Q: The target is the molybdopterin synthase sulfur carrier subunit from an Actinomycetes bacterium, possibly just one domain of it: MQQVQVHLFAGARATSSDVIEVSPGTLTSVLEQCIAKYPSLSQAIPQCAYLVNGLTCGDMEQEISAGSRVDVLPRFAGGA

The starting binder is a nanobody: QVQLQESGGGLVQPGGSLRLSCAASGSISSRYLMGWYRQAPGKQREPVAISFSSGGAYYAEPVKGRFTISRDNAQNKVYLQMNSLKPEDTAVYYCWLLQLPRRLFSWGQGTQVTVSS

This is the structural model for those sequences.
């Protein structure tokens, strides 16, 4: 069964693993699954930037296909 | 802006129960996560329970089987039923709401729960 691989950097405050495997879905669904595995990410994730297969993704409703890579990066300027 | 108001805290004996409520008002999307953190004296805030927009729930290991989170989407409320309370559950309990598409995370003001033997 193919999954989405989510790579977390230290700025996302995930310390127990830097890779999470989740089921495909929208970027929102992928991030909710990450929060299900590491609940402390709930505060940090909104402040992050996301890459999908190496490309910046600002569309939280973009579908993330099986086998994709998502990178969750720190964002020093905050949201907005 | 989202405003969160907790209620239902108080003083209870070990083994007792409390039900916390959190009401969200303001500009709230149709999809959001709501949950609870707690902060015991001298400790960092820690997650307690999450109600996901998909309908699933998360519970921190120390509260599994004793706490139940539920939500009323029509009223934008979340509830935390806390049973079999222990002194180590003593903390300020903070409601939170997360709107991922909007990248907005909101805290409540907190409600004190004290479990005194």

How does it sit?

A: The structures and outcomes here are all computed, not measured. Numbering runs sequentially along each chain, without an antibody scheme.

The nanobody covers a largely helical patch. Its L33 and F52 lie against the target's E32 and I35, its S53 hydrogen-bonds to E32, and its P47, I50 and Y58 surround the target's P39. Framework residues Y37 and W107 join W96, L98 and F105 of CDR3 around the target's S42 and Q43. Binder L100 reaches the target's T28 and L31, and binder R103 lies by the target's P46.

Q: What does P101T do? This CDR3 proline only grazes the target's T28 and M60.

A: It outperforms the start in silico and is carried forward. The threonine brushes the same residues plus the target's E61. Such light contacts explain little, though removing proline may let the loop settle more comfortably.

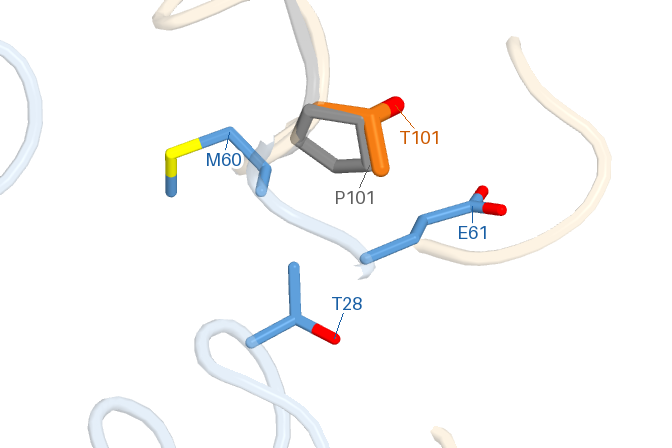
P101T beside the target's T28, M60 and E61, with the old side chain gray, the new one orange and target residues blue. These views use one predicted model apiece and draw its polar contacts as dashes; the text counts only contacts that most of the models share.

Q: What about L98G, L100K and F105Y together? On the target, these CDR3 residues touch S42 and P46, T28 and L31, and S42 and Q43, respectively.

A: The variant underperforms the best design so far by a wide margin in silico, with no dependable pose. Losing two leucines plausibly strips away nonpolar packing, but the swaps can't be judged separately.

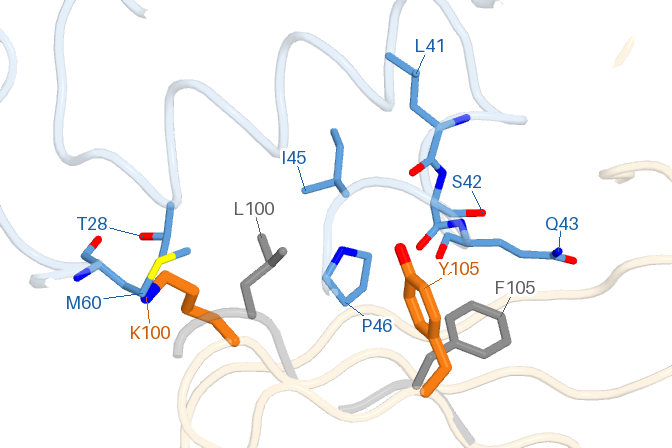
L100K and F105Y, overlaid on the earlier pose, near target residues including T28, S42, Q43 and M60.

Q: And L98F, T101N and R103M? L98 rests on the target's S42 and P46, and T101 makes its glancing contacts. R103 lies against the target's P46 and Y50 and hydrogen-bonds to the C48 backbone, close to the like-charged R75.

A: In silico, this combination underperforms badly, and its placement is uncertain. Methionine removes the charge near the target's R75 but cannot donate that hydrogen bond. The bulkier ring at binder position 98 could also be responsible.

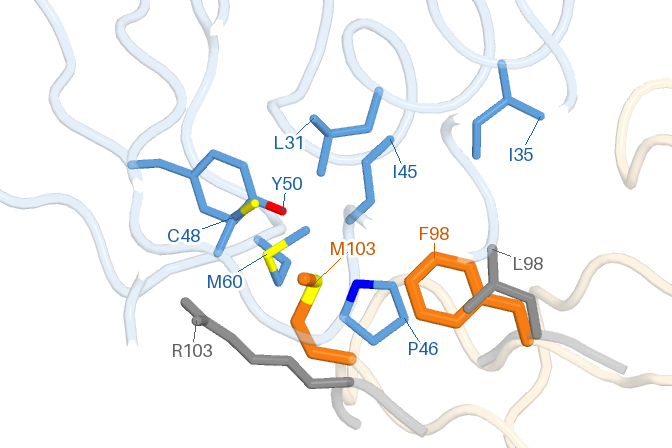
R103M and L98F among target residues including I35, I45, P46, C48 and Y50.

Q: Suppose the swaps are Y58F, R103D and F105L. Y58 in CDR2 covers the target's P39, R103 holds the C48 backbone, and F105 meets S42 and Q43.

A: The result heavily underperforms in silico and yields no reliable pose. Aspartate might seem to complement the target's R75, but it is much shorter than arginine and cannot donate the same bond. The other swaps cloud the cause.

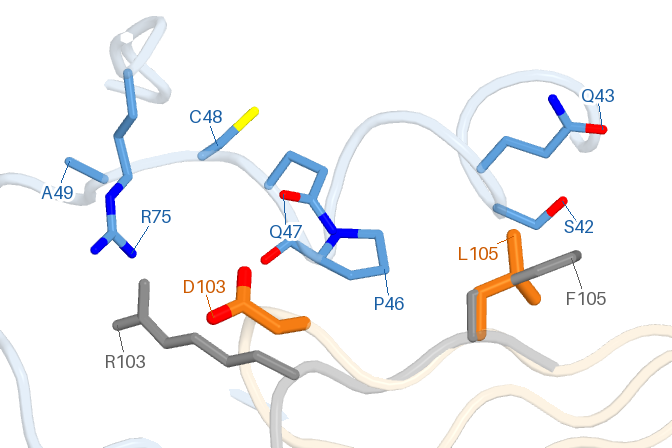
R103D and F105L, overlaid on the earlier pose, with target residues including S42, Q43, C48 and R75.

Q: How do L33F, Y58F and R103L fare? L33 in CDR1 leans on the target's E32, while the other two have the contacts just described.

A: They too underperform sharply in silico, leaving the docking unresolved. Each variant lacking the binder's R103 has fared poorly, which suggests it is useful, although other swaps always come along.

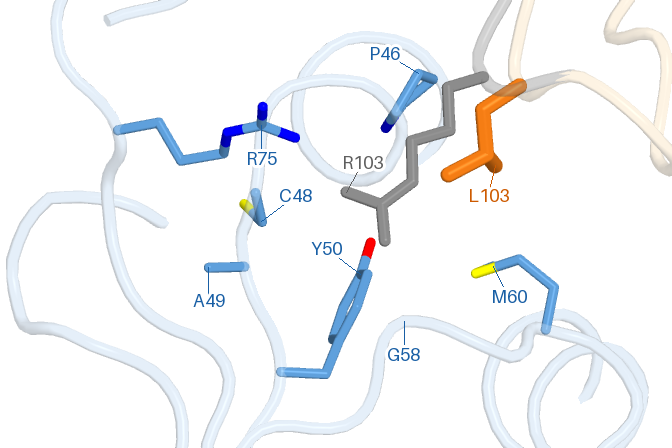
R103L, overlaid on the earlier pose, near target residues including P46, C48, Y50 and R75.

Q: What happens with L100Q alone, where leucine touches the target's T28 and L31?

A: It greatly underperforms in silico. Yet glutamine keeps both contacts, reaches the target's I45 and hydrogen-bonds to the T28 backbone. Elsewhere, binder R31 gains a salt bridge to the target's E61, while binder R103 leaves the target's Y50. The added contacts don't explain the drop; burying a polar amide among nonpolar side chains may cost more than they return.

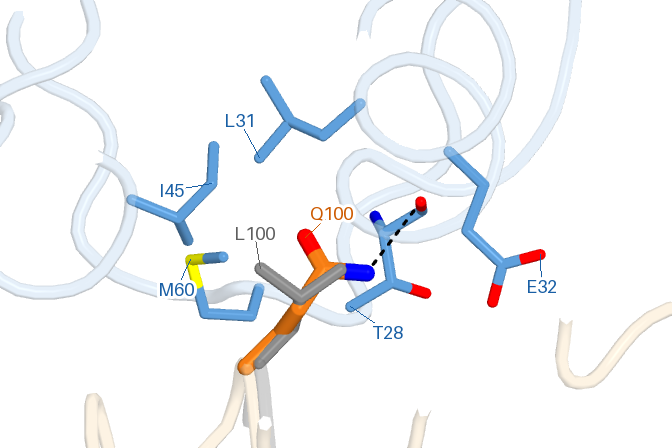
L100Q with the target's T28, L31, E32, I45 and M60.

Q: Take F52M, L100W and T101R. F52 spans the target's E32, I35 and A36, L100 sits on its T28 and L31, and T101 skims its T28, M60 and E61.

A: This set underperforms the best design so far by a long way in silico, with no trustworthy pose. Tryptophan may be too large, or methionine a poor substitute for a flat ring, but no swap is isolated.

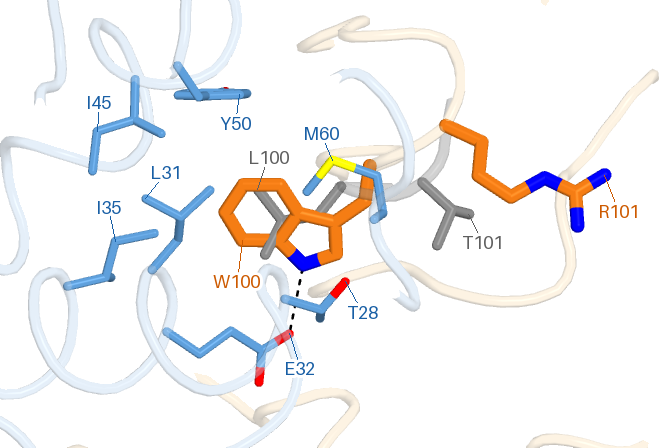
L100W and T101R near target residues including T28, L31, I45 and M60.

Q: And L100G, removing the side chain that meets the target's T28 and L31?

A: Again the variant severely underperforms in silico, and no clear pose emerges. Glycine probably leaves a nonpolar spot uncovered while making the loop floppier.

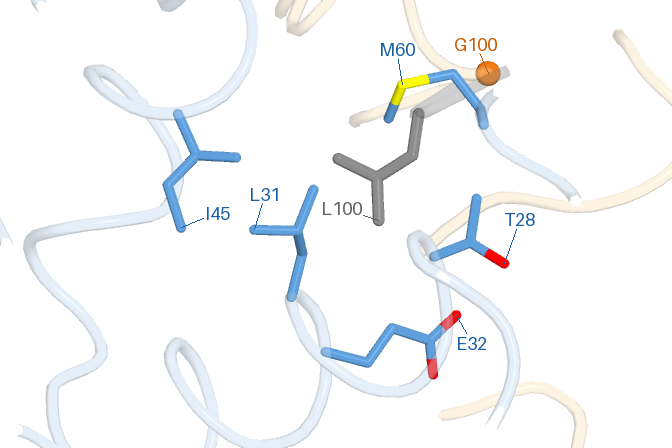
L100G, overlaid on the earlier pose, with the target's T28, L31, E32, I45 and M60.

Q: What of R31L in the binder's CDR1? The arginine has no consistent contact with the target.

A: That swap outperforms in silico, so it joins P101T in the best design so far. The leucine settles against the target's M60. Binder S53 and S54 gain hydrogen bonds to the target's E32, though binder R103 loses touch with Y50 on the target. A nonpolar contact and a better seated CDR2 may both contribute.

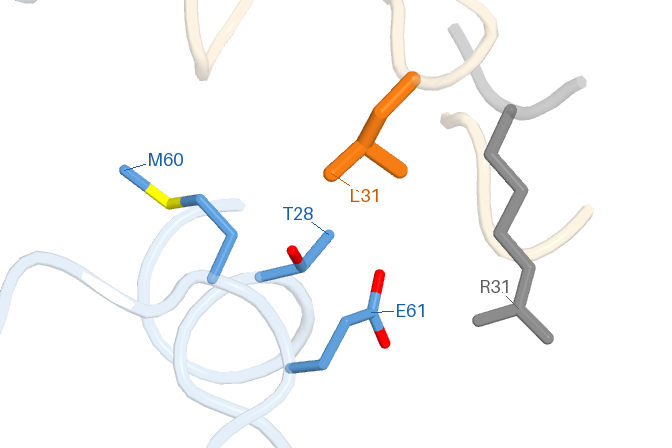
Binder swap R31L beside the target's T28, M60 and E61.

Q: How does L104G do? This CDR3 leucine hardly touches the target's P46.

A: It underperforms drastically in silico, without a settled pose. So faint a contact doesn't account for that. Glycine's flexibility may disturb the loop between the binder's R103 and F105.

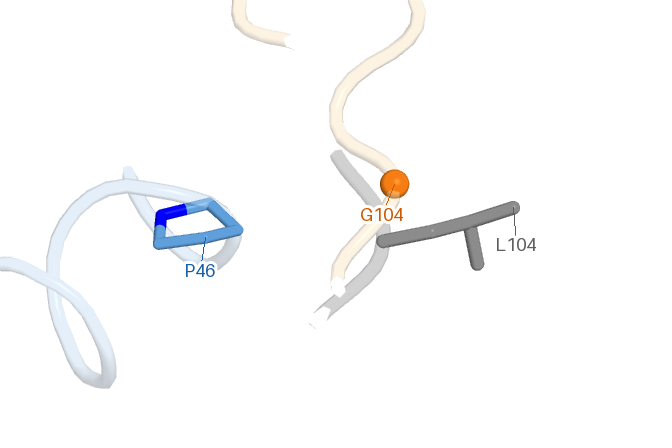
L104G and the target's P46.

Q: What about F52Y, adding a hydroxyl to the ring that lies on the target's E32, I35 and A36?

A: The tyrosine variant underperforms by a large margin in silico and can't be placed with confidence. The ring may fit too snugly to accommodate a hydroxyl, or leave it without a partner.

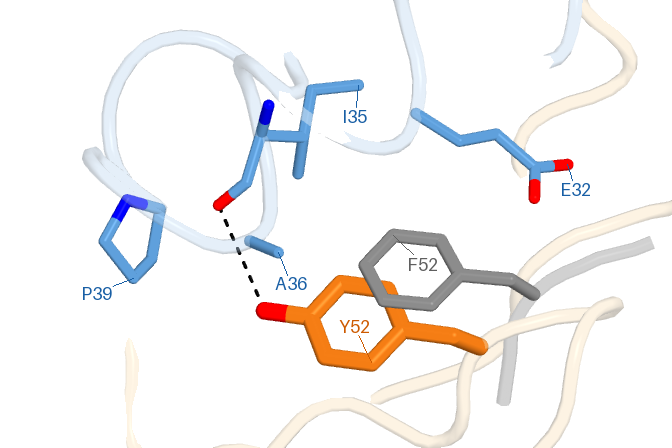
F52Y with the target's E32, I35, A36 and P39.

Q: And L98F by itself? The leucine now nestles against the target's S42, I45 and P46.

A: In silico it underperforms steeply, with no convincing pose. Phenylalanine is also nonpolar, so size or shape is the likely problem. This swap could have been enough to spoil the earlier combination containing it.

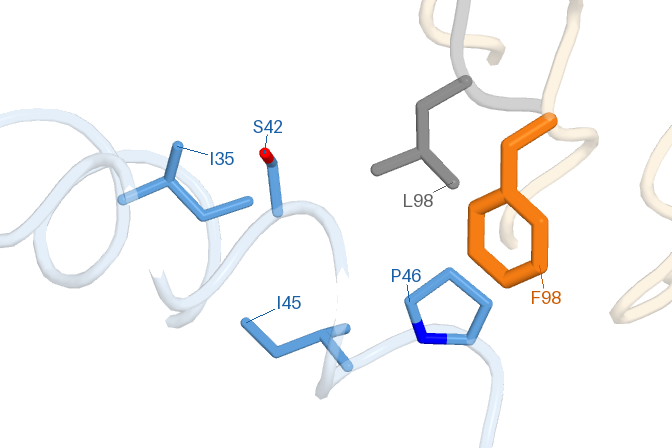
L98F with the target's I35, S42, I45 and P46.

Q: What does L100I change? In the best design so far, the leucine rests on the target's T28.

A: It underperforms in silico, though less severely than glutamine or glycine did. Isoleucine touches the target's T28, L31 and I45, so lost contact isn't the explanation. It preserves nonpolar character, but branching next to the backbone may suit this loop less well.

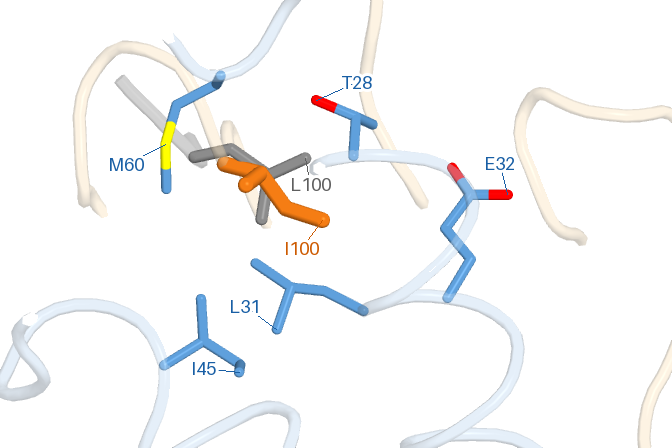
L100I with the target's T28, L31, E32, I45 and M60.

Q: How about F105M, replacing the ring against the target's S42 and Q43?

A: It comes out about level in silico and isn't kept. Methionine holds on to the target's Q43 and trades S42 for P46. Binder L31 gains contact with the target's E61 and Y37 bonds to its S42, while binder I50 and W107 lose their packing. A flexible nonpolar chain apparently serves about as well as the ring.

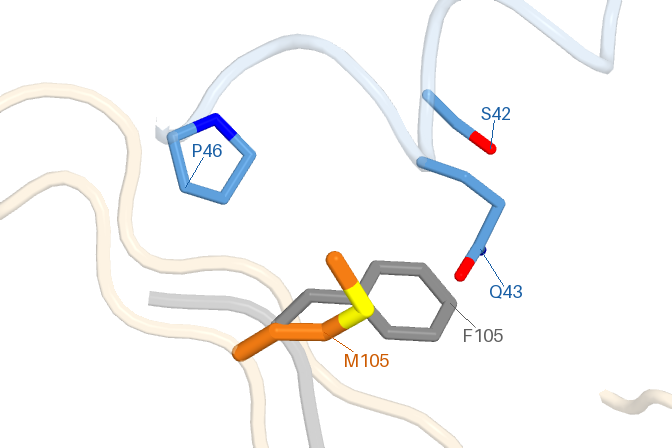
F105M with the target's S42, Q43 and P46.

Q: And W96Q, at the base of CDR3, where tryptophan presses on the target's S42?

A: This one strongly underperforms in silico, and the pose becomes uncertain. The broad ring may both cover the target and support neighboring binder side chains, which a slim amide would do poorly.

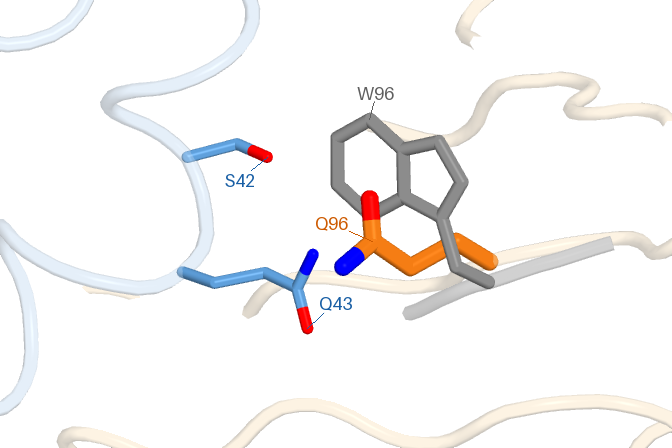
W96Q with the target's S42 and Q43.

Q: What happens with L104F, at the position that grazes the target's P46?

A: The variant underperforms in silico, though by less than the glycine version. Phenylalanine makes the same marginal contact, so the extra bulk seems to buy nothing, and the contacts leave the decline unexplained.

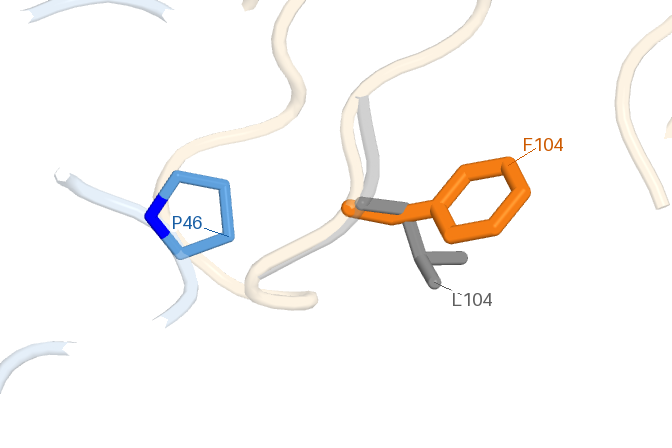
L104F and the target's P46.

Q: And L98Q, where leucine meets the target's S42, I45 and P46?

A: It falls far behind, underperforming in silico with no dependable pose. Glutamine is near leucine in size but polar. Together with the phenylalanine result, this suggests the site needs both a nonpolar surface and the right shape.

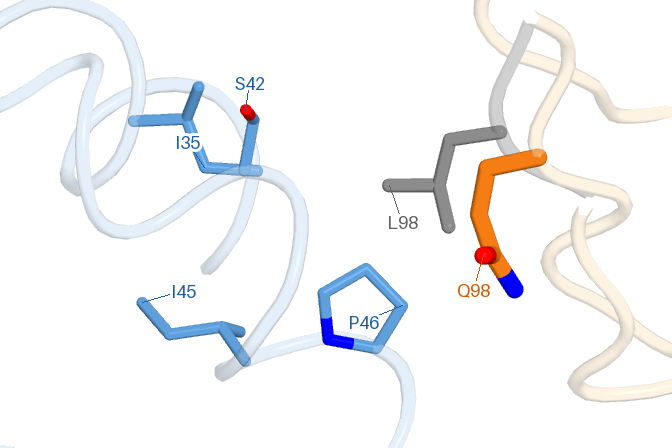
L98Q with the target's I35, S42, I45 and P46.

Q: What about S53V, T101R and L104E together? S53 hydrogen-bonds to the target's E32 through both side chain and backbone, T101 now lies on the target's M60, and L104 skims its P46.

A: The trio outperforms the best design so far in silico and is kept. Valine retains the backbone bond to the target's E32 and adds packing on T28. Arginine forms a salt bridge with the target's E61, and glutamate still only brushes P46. Binder I50 loses contact with the target's P39. The new packing and charge pairing are plausible gains, but neither can be credited alone, and T101R also appeared in a combination that fared badly.

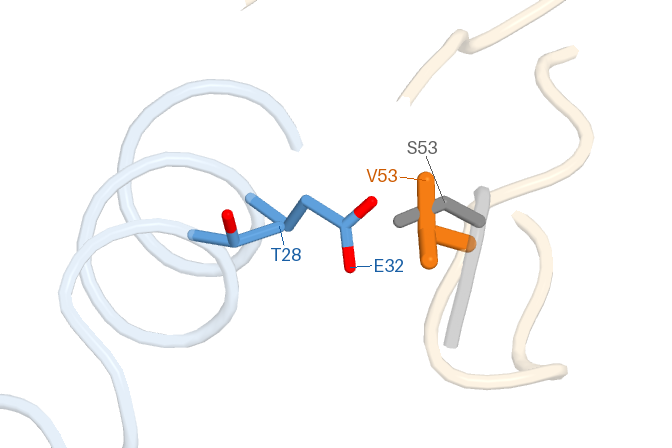
S53V with the target's T28 and E32.

Q: Which design is best overall?

A: The one carrying R31L, S53V, P101T followed by T101R, and L104E. It far outperforms the start in silico, with a confidently predicted interface: QVQLQESGGGLVQPGGSLRLSCAASGSISSLYLMGWYRQAPGKQREPVAISFVSGGAYYAEPVKGRFTISRDNAQNKVYLQMNSLKPEDTAVYYCWLLQLRRREFSWGQGTQVTVSS

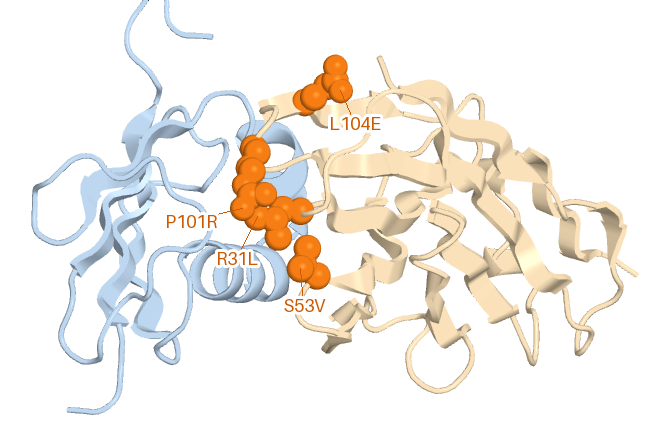
The final complex, with the target pale blue, the binder pale orange and side chains that differ from the start as orange spheres.

Q: What does this target want from a binder?

A: The predictions favor a close-fitting nonpolar core. That means binder F52 over the target's E32, I35 and A36, W96 on its S42, L98 against its S42, I45 and P46, and L100 by its T28 and M60. Binder position 105 accepts phenylalanine or methionine beside the target's Q43. R103, bonded to the target's C48 backbone, looks worth keeping despite the nearby positive charge, though it is never changed alone.

Around that core, the predictions favor leucine at binder position 31, near the target's M60 and E61, and hydrogen bonds from positions 53 and 54 to the target's E32. They also favor valine at 53, arginine at 101 facing the target's E61, and glutamate at 104, but only as a group.

They argue against glycine at binder positions 100 and 104, glutamine at 96, 98 and 100, and phenylalanine at 98 and 104. Even F52Y and L100I are predicted to be costly, so a similar side chain is no safe substitute in the core.